The target is a DUF4248 domain-containing protein from Bacteroidota, possibly just one domain of it.

Target sequence: MNTQNLTVKRPITIRPASIKELADMYEMDRKTMARWLKPHVERIGERIGWYYNVRQMEIIFEVLGFPPCMDNP

Starting antibody Fv, numbered sequentially along each chain: VH: DVQLVESGGGLVQPGGSRKLSCAASGFTFSSHSMHWVRQAPEMGLEWVAYISKGGRMKYYGDTVKGRFTISRDNPKNTLFLQMTSLRSEDTAMYYCARDDDSDDDDLYPMDYWGQGTSVTVSS VL: NIMLTQSPSSLAVSAGERVTMSCKSTQSLLFEEDNKNLLAWYQQKPGQSPKLLIYWASTRDSGVPDRFTGSGSGTDFTLTINSVQPEDLAVYYCHQHLFLSTFGGGTKLEIK

A model of the two together, with the target as the first chain:
Amino acid sequence: MNTQNLTVKRPITIRPASIKELADMYEMDRKTMARWLKPHVERIGERIGWYYNVRQMEIIFEVLGFPPCMDNP
Amino acid sequence: DVQLVESGGGLVQPGGSRKLSCAASGFTFSSHSMHWVRQAPEMGLEWVAYISKGGRMKYYGDTVKGRFTISRDNPKNTLFLQMTSLRSEDTAMYYCARDDDSDDDDLYPMDYWGQGTSVTVSS
Amino acid sequence: NIMLTQSPSSLAVSAGERVTMSCKSTQSLLFEEDNKNLLAWYQQKPGQSPKLLIYWASTRDSGVPDRFTGSGSGTDFTLTINSVQPEDLAVYYCHQHLFLSTFGGGTKLEIK
């Protein structure tokens, strides 16, 4: 394998996040983030307490695209 | 007073490029998401692009996706729209518009619009 | 994707008459956390940029005359002008800001 042609990608580590943490990742306030998630709530599901679990975060990234901190920075 | 001033329009050939600017004053520019909205002659309003307050989240309408790039320079209070591969159907008045302030509990729509800058794509 | 359909596309009335126009959304615009419908109405007079008229379906922006009344909820919304004035000649657009931004096709109001 030619190592000069291989781009080593870090594993994407998806962690549970609060809506505030998620909003910060997308450069939005909490209400804007909640508003943008609302059309997708059937797929995402409701928050458990104040945060989304890993599965929910995966779906959020699928429907909204990856935030800048995860989009191969 | 809140003020938004678009510039950079004019006549351009099909397939050409043009970069629009929007100068903002009278508010904390970096605290607001921004939009571009356009209006072809005798037609309705069409949303073109959105940019987050930090400038890293960008979304586009289907008709311009892949051809237009929205950007911002927060220290200079300036919003941009880079247009490429221009077509006759891109002929329109282009407005910049301010979105809601993220620090507020209220969810206001686009509340201030500029006067617009005209782009004409003609052979 | 949230789409907005306005009707009628145009109408002409005499000054002093009452007019209504409709905006329908393909999905509910009610943001339940705040109990607000994220639907706005914009007025665009000839040669001018759009101006915010109504927000949250029924709240008038500052300086908007009380003859303008917004109503409706969920997917069905109405703008009413109770006694049309000559200066109300404009195109009226509904707009959703629940997710991204969508405008209706507009309703053109003419004064006979």

Every structure and binding outcome here is a prediction from modeling, not a measurement.

The first candidate is VH S102T, in CDR-H3. Summary of the prediction: a neutral change. The starting design has no reliable docked position, and the threonine, which adds a methyl group to serine, only grazes target D29. The starting design remains the incumbent, the design to beat.

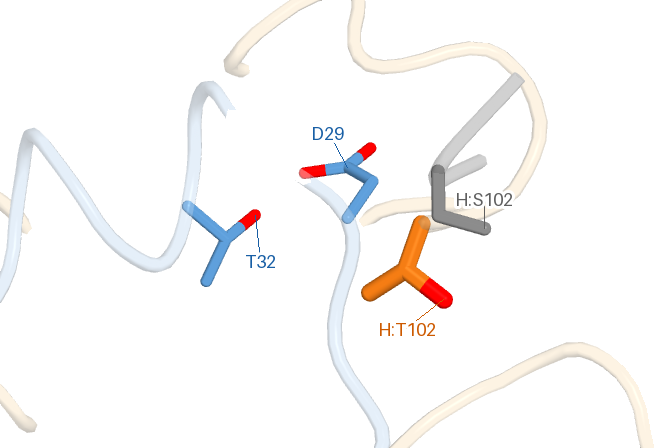
VH S102T near target D29 and T32, with the old side chain gray, the new one orange and target residues blue. These views use one predicted model apiece and draw its polar contacts as dashes; some don't hold up in repeat predictions, and the text doesn't count them.

With VH M57L/Y59N, in CDR-H2, the binder is predicted to hold the target less firmly. The pair trades a flexible side chain for a branched one and an aromatic ring for a small amide. Neither design docks convincingly, so contacts cannot explain the decline. The incumbent stays.

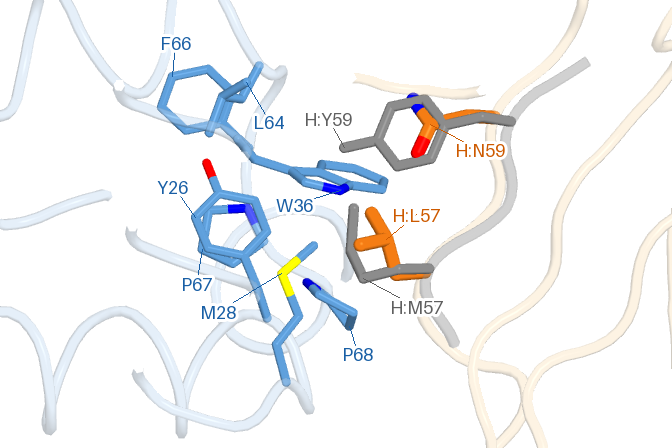
VH M57L/Y59N with target residues including Y26, W36, L64 and P68.

Binding-wise, the VL H97Y/L100V variant is predicted to be impaired. CDR-L3 receives a larger ring at 97 and a shorter aliphatic group at 100, but the placement on the target is still too uncertain to interpret. Both substitutions are dropped.

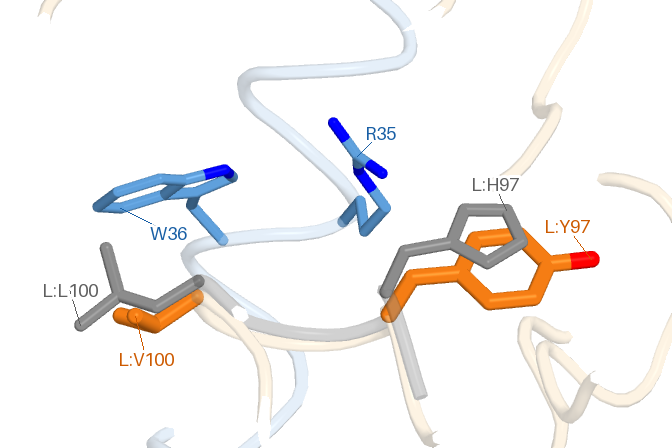
VL H97Y/L100V beside target R35 and W36.

Summary for VH Y50V/VL F31Y: a predicted setback. One substitution removes a ring from CDR-H2, and the other adds a hydroxyl to a ring in CDR-L1. Again there is no dependable complex in which to look for a cause, and the starting design stands.

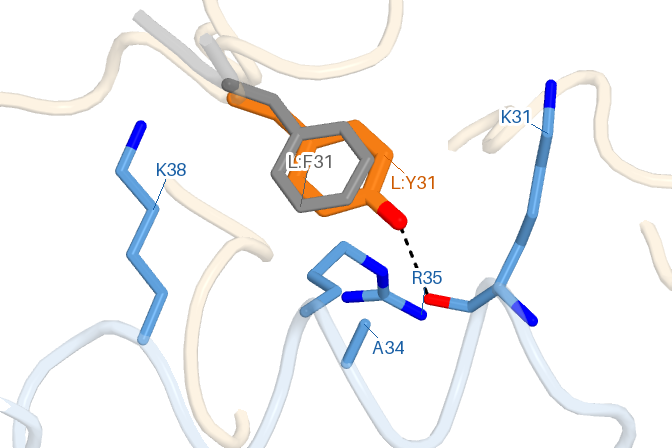
VL F31Y with target K31, A34, R35 and K38.

With VH S52N, in CDR-H2, the modeled binder holds the target more firmly. A defined pose emerges, in which the asparagine hydrogen-bonds to the backbone of target E27. Its amide reaches farther than serine's hydroxyl, which plausibly lets it anchor the binder to this target loop. This candidate becomes the incumbent.

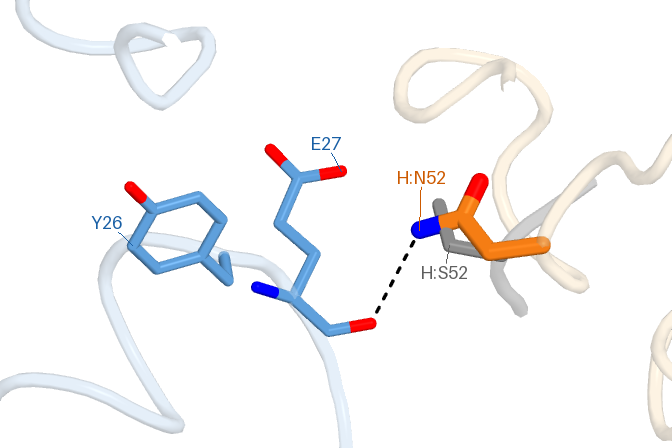
VH S52N next to target Y26 and E27.

Binding-wise, the VH D104K/VL L98E variant is predicted to be improved. In CDR-H3, VH D104 lay against target D29, acid against acid, whereas the lysine makes no lasting contact. In CDR-L3, VL E98 keeps the leucine's backbone hydrogen bond to target R35, gives up packing there, and gains contact with P39 and a salt bridge to K38.

Better charge matching may explain the gain, though the picture is mixed: VL E32 loses its own bridge to target K38, and VH D105 now approaches target D29. Neither substitution can be credited alone, and both enter the incumbent.

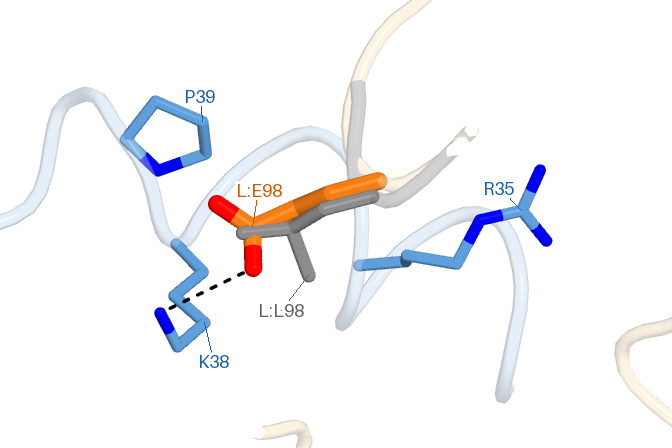
VL L98E with target R35, K38 and P39.

Summary for VH Y50I/VL L29M: a large predicted setback. VH Y50 rested against target W36, and isoleucine fails to keep that contact. VL position 29, in CDR-L1, only brushes target K38 with either side chain. The missing ring, which may also support neighboring binder loops, is the likelier cause, but it is not tested alone. The incumbent is kept.

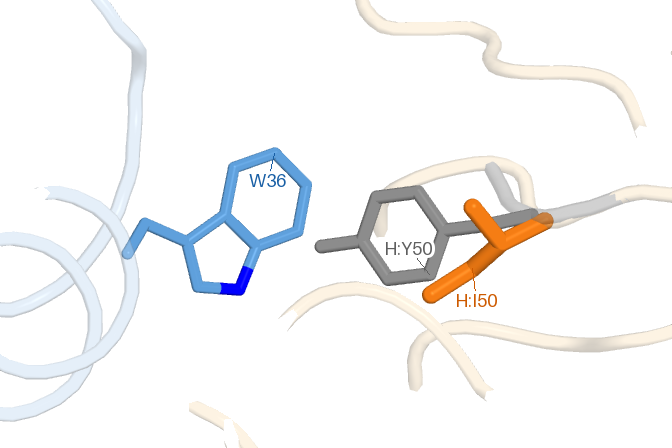
VH Y50I near target W36.

With VL F99V/L100W, in CDR-L3, the binder is expected to hold the target far less firmly. Valine retains the phenylalanine's contacts with target W36 and P39 but not L64. Tryptophan keeps the leucine's contact with target W36 and reaches L64, while VL E98 slips off target P39. These modest shifts do not readily explain so large a drop, though the bulky indole may strain the loop. The pair is discarded.

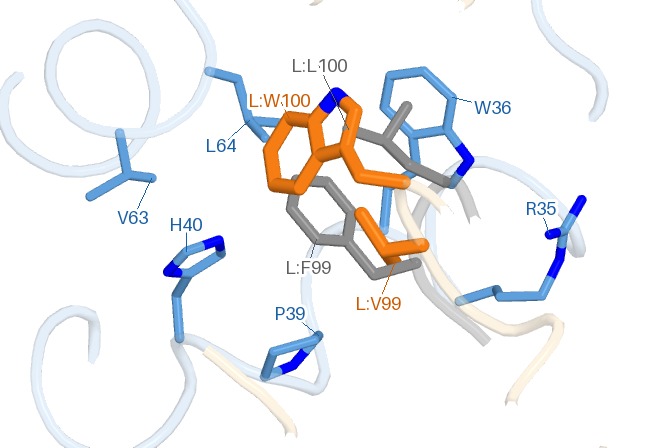
VL F99V/L100W among target residues including W36, P39 and L64.

Binding-wise, the VL L29F/F99Y variant is essentially unchanged in the model. VL position 29 still just skims target K38. The tyrosine preserves the ring's contacts with target W36, P39 and L64, and adds packing and a hydrogen bond with H40. That bond may merely repay the cost of taking a hydroxyl out of water. The incumbent stays.

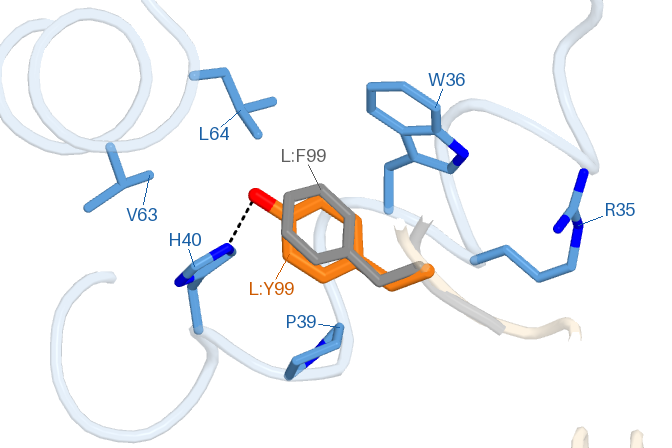
VL F99Y with target residues including W36, P39, H40 and L64.

Summary for VL L38F/E98F: a predicted improvement. In CDR-L1, VL F38 lies against target R35, as the leucine did. VL F98 gives up the salt bridge to target K38 but keeps the backbone hydrogen bond to R35 and spreads across R35, K38 and P39. Aromatic faces suit the long aliphatic stems and cationic tips of arginine and lysine, which may account for the gain.

The heavy chain adjusts too. VH N52 and R56 make new contacts with target E27, and the VH D105 backbone bonds to target T32 as its repulsion from D29 disappears. VH Y50 leaves target W36, so that contact is not indispensable. Both phenylalanines join the incumbent.

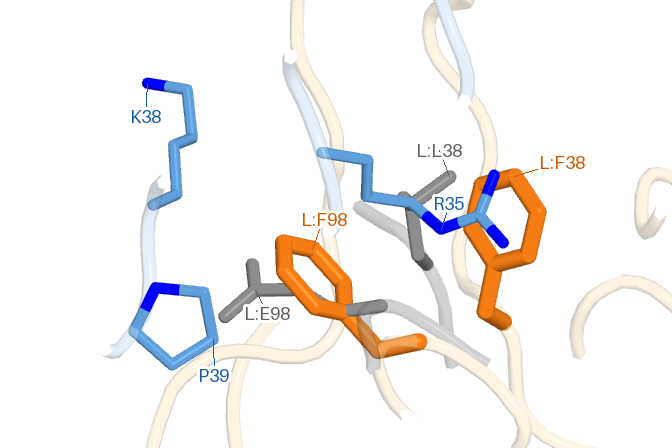
VL L38F/E98F beside target R35, K38 and P39.

With VH D105G/D106A, in CDR-H3, the binder is predicted to hold the target about as firmly. VH D105 touched target M28 and bonded through its backbone to T32. VH D106 made a salt bridge and a backbone hydrogen bond to target R35, plus a hydrogen bond to W36. The small replacements make only glancing contacts. Perhaps the aspartates' bonds roughly offset the cost of desolvating them. The incumbent is retained.

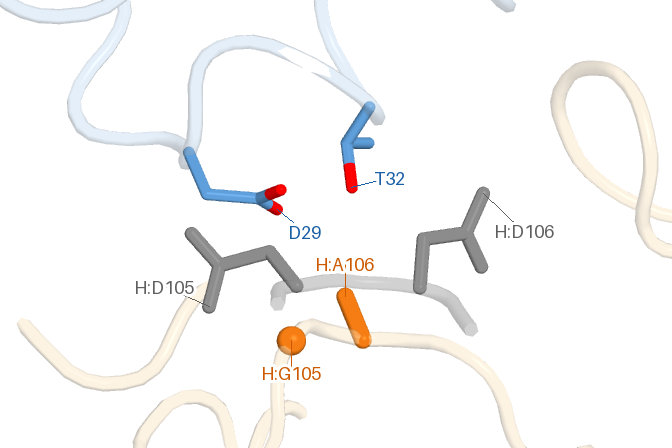
VH D105G/D106A near target D29 and T32, with the old binder laid onto the new pose.

Binding-wise, the VH D106M/VL F98R variant is predicted to be severely impaired. Methionine exchanges the aspartate's salt bridge and its bond to target W36 for packing against T32 and W36. Arginine bonds to the target R35 backbone but loses the ring's contact with K38, and VL F99 comes away from target P39. Since the preceding candidate tolerates losing VH D106, a positive charge beside target R35 and K38 is the stronger suspect, though unproven. Neither substitution is kept.

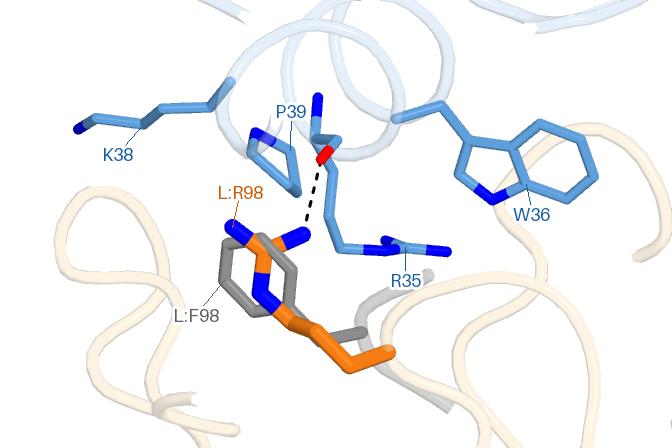
VL F98R with target R35, W36, K38 and P39.

Summary for VL F98E: a predicted setback. Glutamate restores the salt bridge to target K38 but lacks the ring's contact with P39. The backbone bonds from VH D105 and D106 to target T32 and R35 also go, despite new backbone bonds from CDR-L1 to target K38. This reversion isolates position 98 and suggests that broad aromatic packing is worth more here than a charge pair. VL F98 stays.

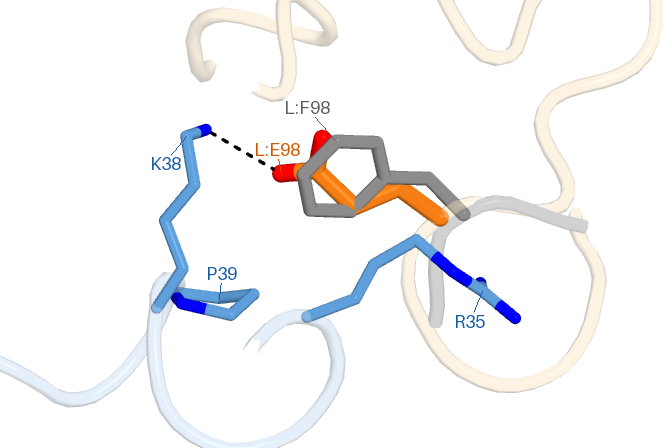
VL F98E next to target R35, K38 and P39.

With VL F99I, the modeled binder holds the target about as firmly. The phenylalanine spans target W36, P39, H40 and L64, while isoleucine touches only W36, and VL H97 loses its backbone bond to target R35. The thinner contacts do not explain the tie, though hydrophobic cover of target W36 may be all this position needs. The incumbent stands.

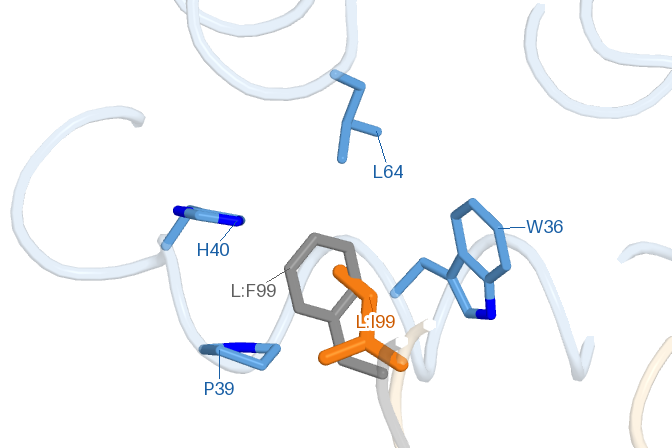
VL F99I with target W36, P39, H40 and L64.

Binding-wise, the VH R56E/VL F98Q variant is predicted to be greatly impaired. The model can no longer place the binder with confidence. In CDR-H2, VH R56 formed a salt bridge with target E27 and touched P68, so a glutamate there would be expected to repel E27. Glutamine meanwhile removes the ring covering target R35, K38 and P39. Either change could contribute, and both are rejected.

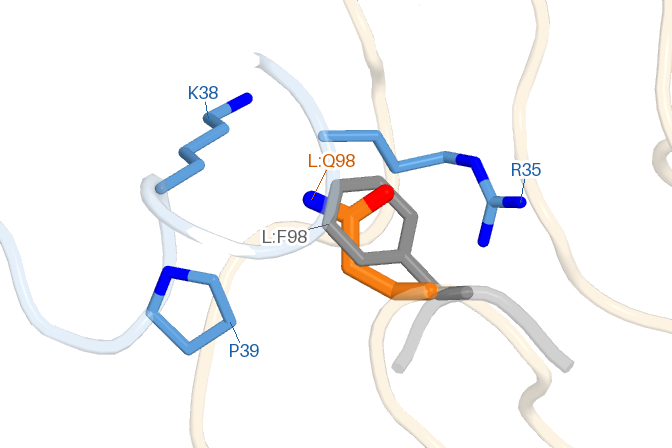
VL F98Q near target R35, K38 and P39.

Summary for VH D103N/VL F38A: a predicted setback. VH D103, in CDR-H3, had only a faint contact with target D29, and asparagine has no stable one. Alanine loses the ring's contact with target R35. VH D106 also shifts toward target D29, a like charge, and loses its backbone bond to R35. Weaker support around that arginine is a plausible cause, although the substitutions are not separated. The incumbent is unchanged.

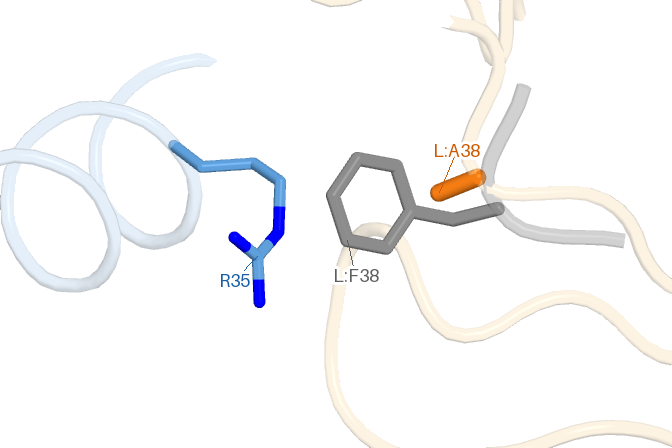
VL F38A beside target R35.

With VH M57P, the binder is predicted to hold the target much less firmly. Methionine lay against target Y26 and P68, whereas proline touches E27 instead. Hydrogen bonds vanish from VH N52 to target E27, from VH Y59 to the target L64 backbone, and from the VH D106 backbone to target R35. Proline's short, rigid ring probably both forfeits hydrophobic reach and distorts CDR-H2. VH M57 stays.

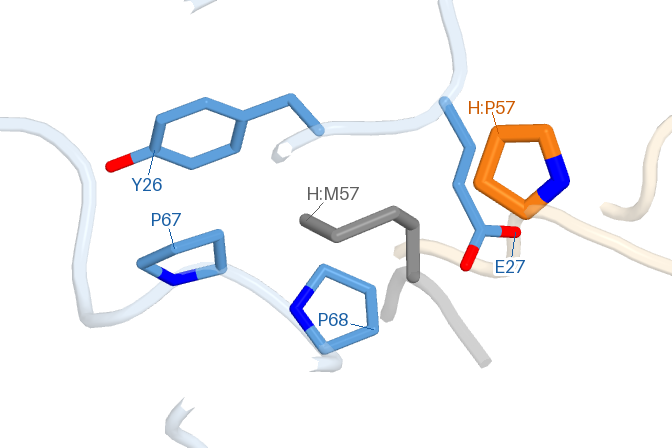
VH M57P with target Y26, E27, P67 and P68.

Binding-wise, the VH D105N/VL L100V variant is impaired in the model. Asparagine loses the aspartate's contact with target M28 and its backbone bond to T32, and VH D106 loses its backbone bond to target R35. Valine still meets target W36. The earlier tolerance of VH D105G/D106A casts some suspicion on the shorter VL side chain, but the contacts do not settle it. The pair is dropped.

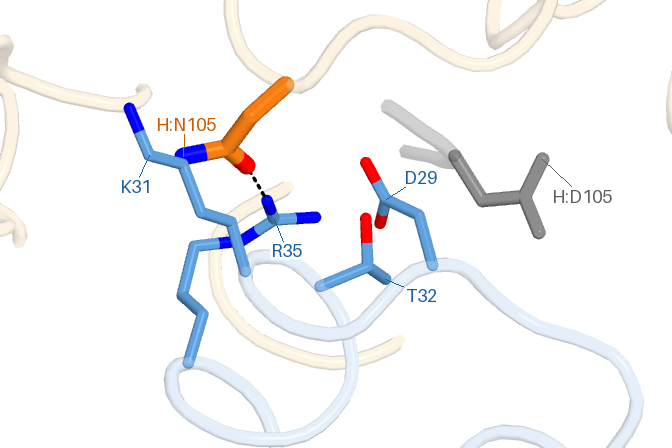
VH D105N near target D29, K31, T32 and R35, with the old binder laid onto the new pose.

The best design overall is the VL L38F/E98F candidate, which differs from the start by VH S52N/D104K and VL L38F/L98F. Its predicted binding is far better than the starting design's, with moderate confidence in the interface.

Final sequence: VH: DVQLVESGGGLVQPGGSRKLSCAASGFTFSSHSMHWVRQAPEMGLEWVAYINKGGRMKYYGDTVKGRFTISRDNPKNTLFLQMTSLRSEDTAMYYCARDDDSDKDDLYPMDYWGQGTSVTVSS VL: NIMLTQSPSSLAVSAGERVTMSCKSTQSLLFEEDNKNFLAWYQQKPGQSPKLLIYWASTRDSGVPDRFTGSGSGTDFTLTINSVQPEDLAVYYCHQHFFLSTFGGGTKLEIK

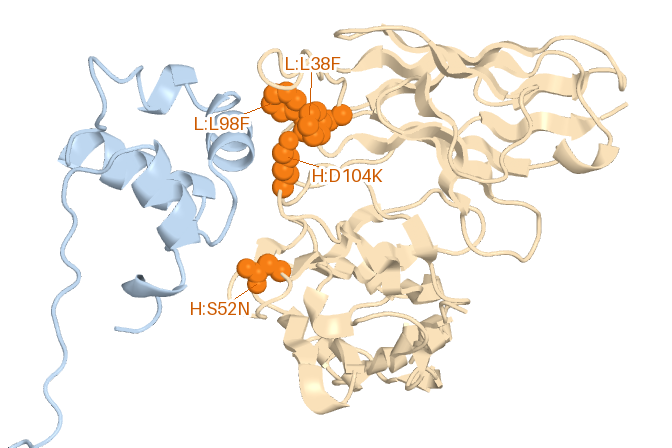
The whole final complex, with the target pale blue, the binder pale orange and side chains that differ from the start as orange spheres.

The predictions favor a binder that covers the target's helical R35, W36 and K38, and nearby P39, with aromatic and hydrophobic groups. VL F31, F38 and F98 surround target R35, with phenylalanine outperforming glutamate at 98. VL F99 and L100 and VH Y59 cover target W36, and position 99 also accepts isoleucine or, in a paired substitution, tyrosine. At the target's Y26, E27 and P68, the models favor an amide at VH 52, a positive charge at VH 56 and a flexible hydrophobic side chain at VH 57. The bonds from VH D105 and D106 appear dispensable when both residues become small.

The clearest things to avoid are proline at VH 57 and losing the ring at VL 98. Paired substitutions argue more tentatively against acids facing target E27 or D29, a positive charge at VL 98, shrinking VH Y50 or VL F38, and resizing VL L100.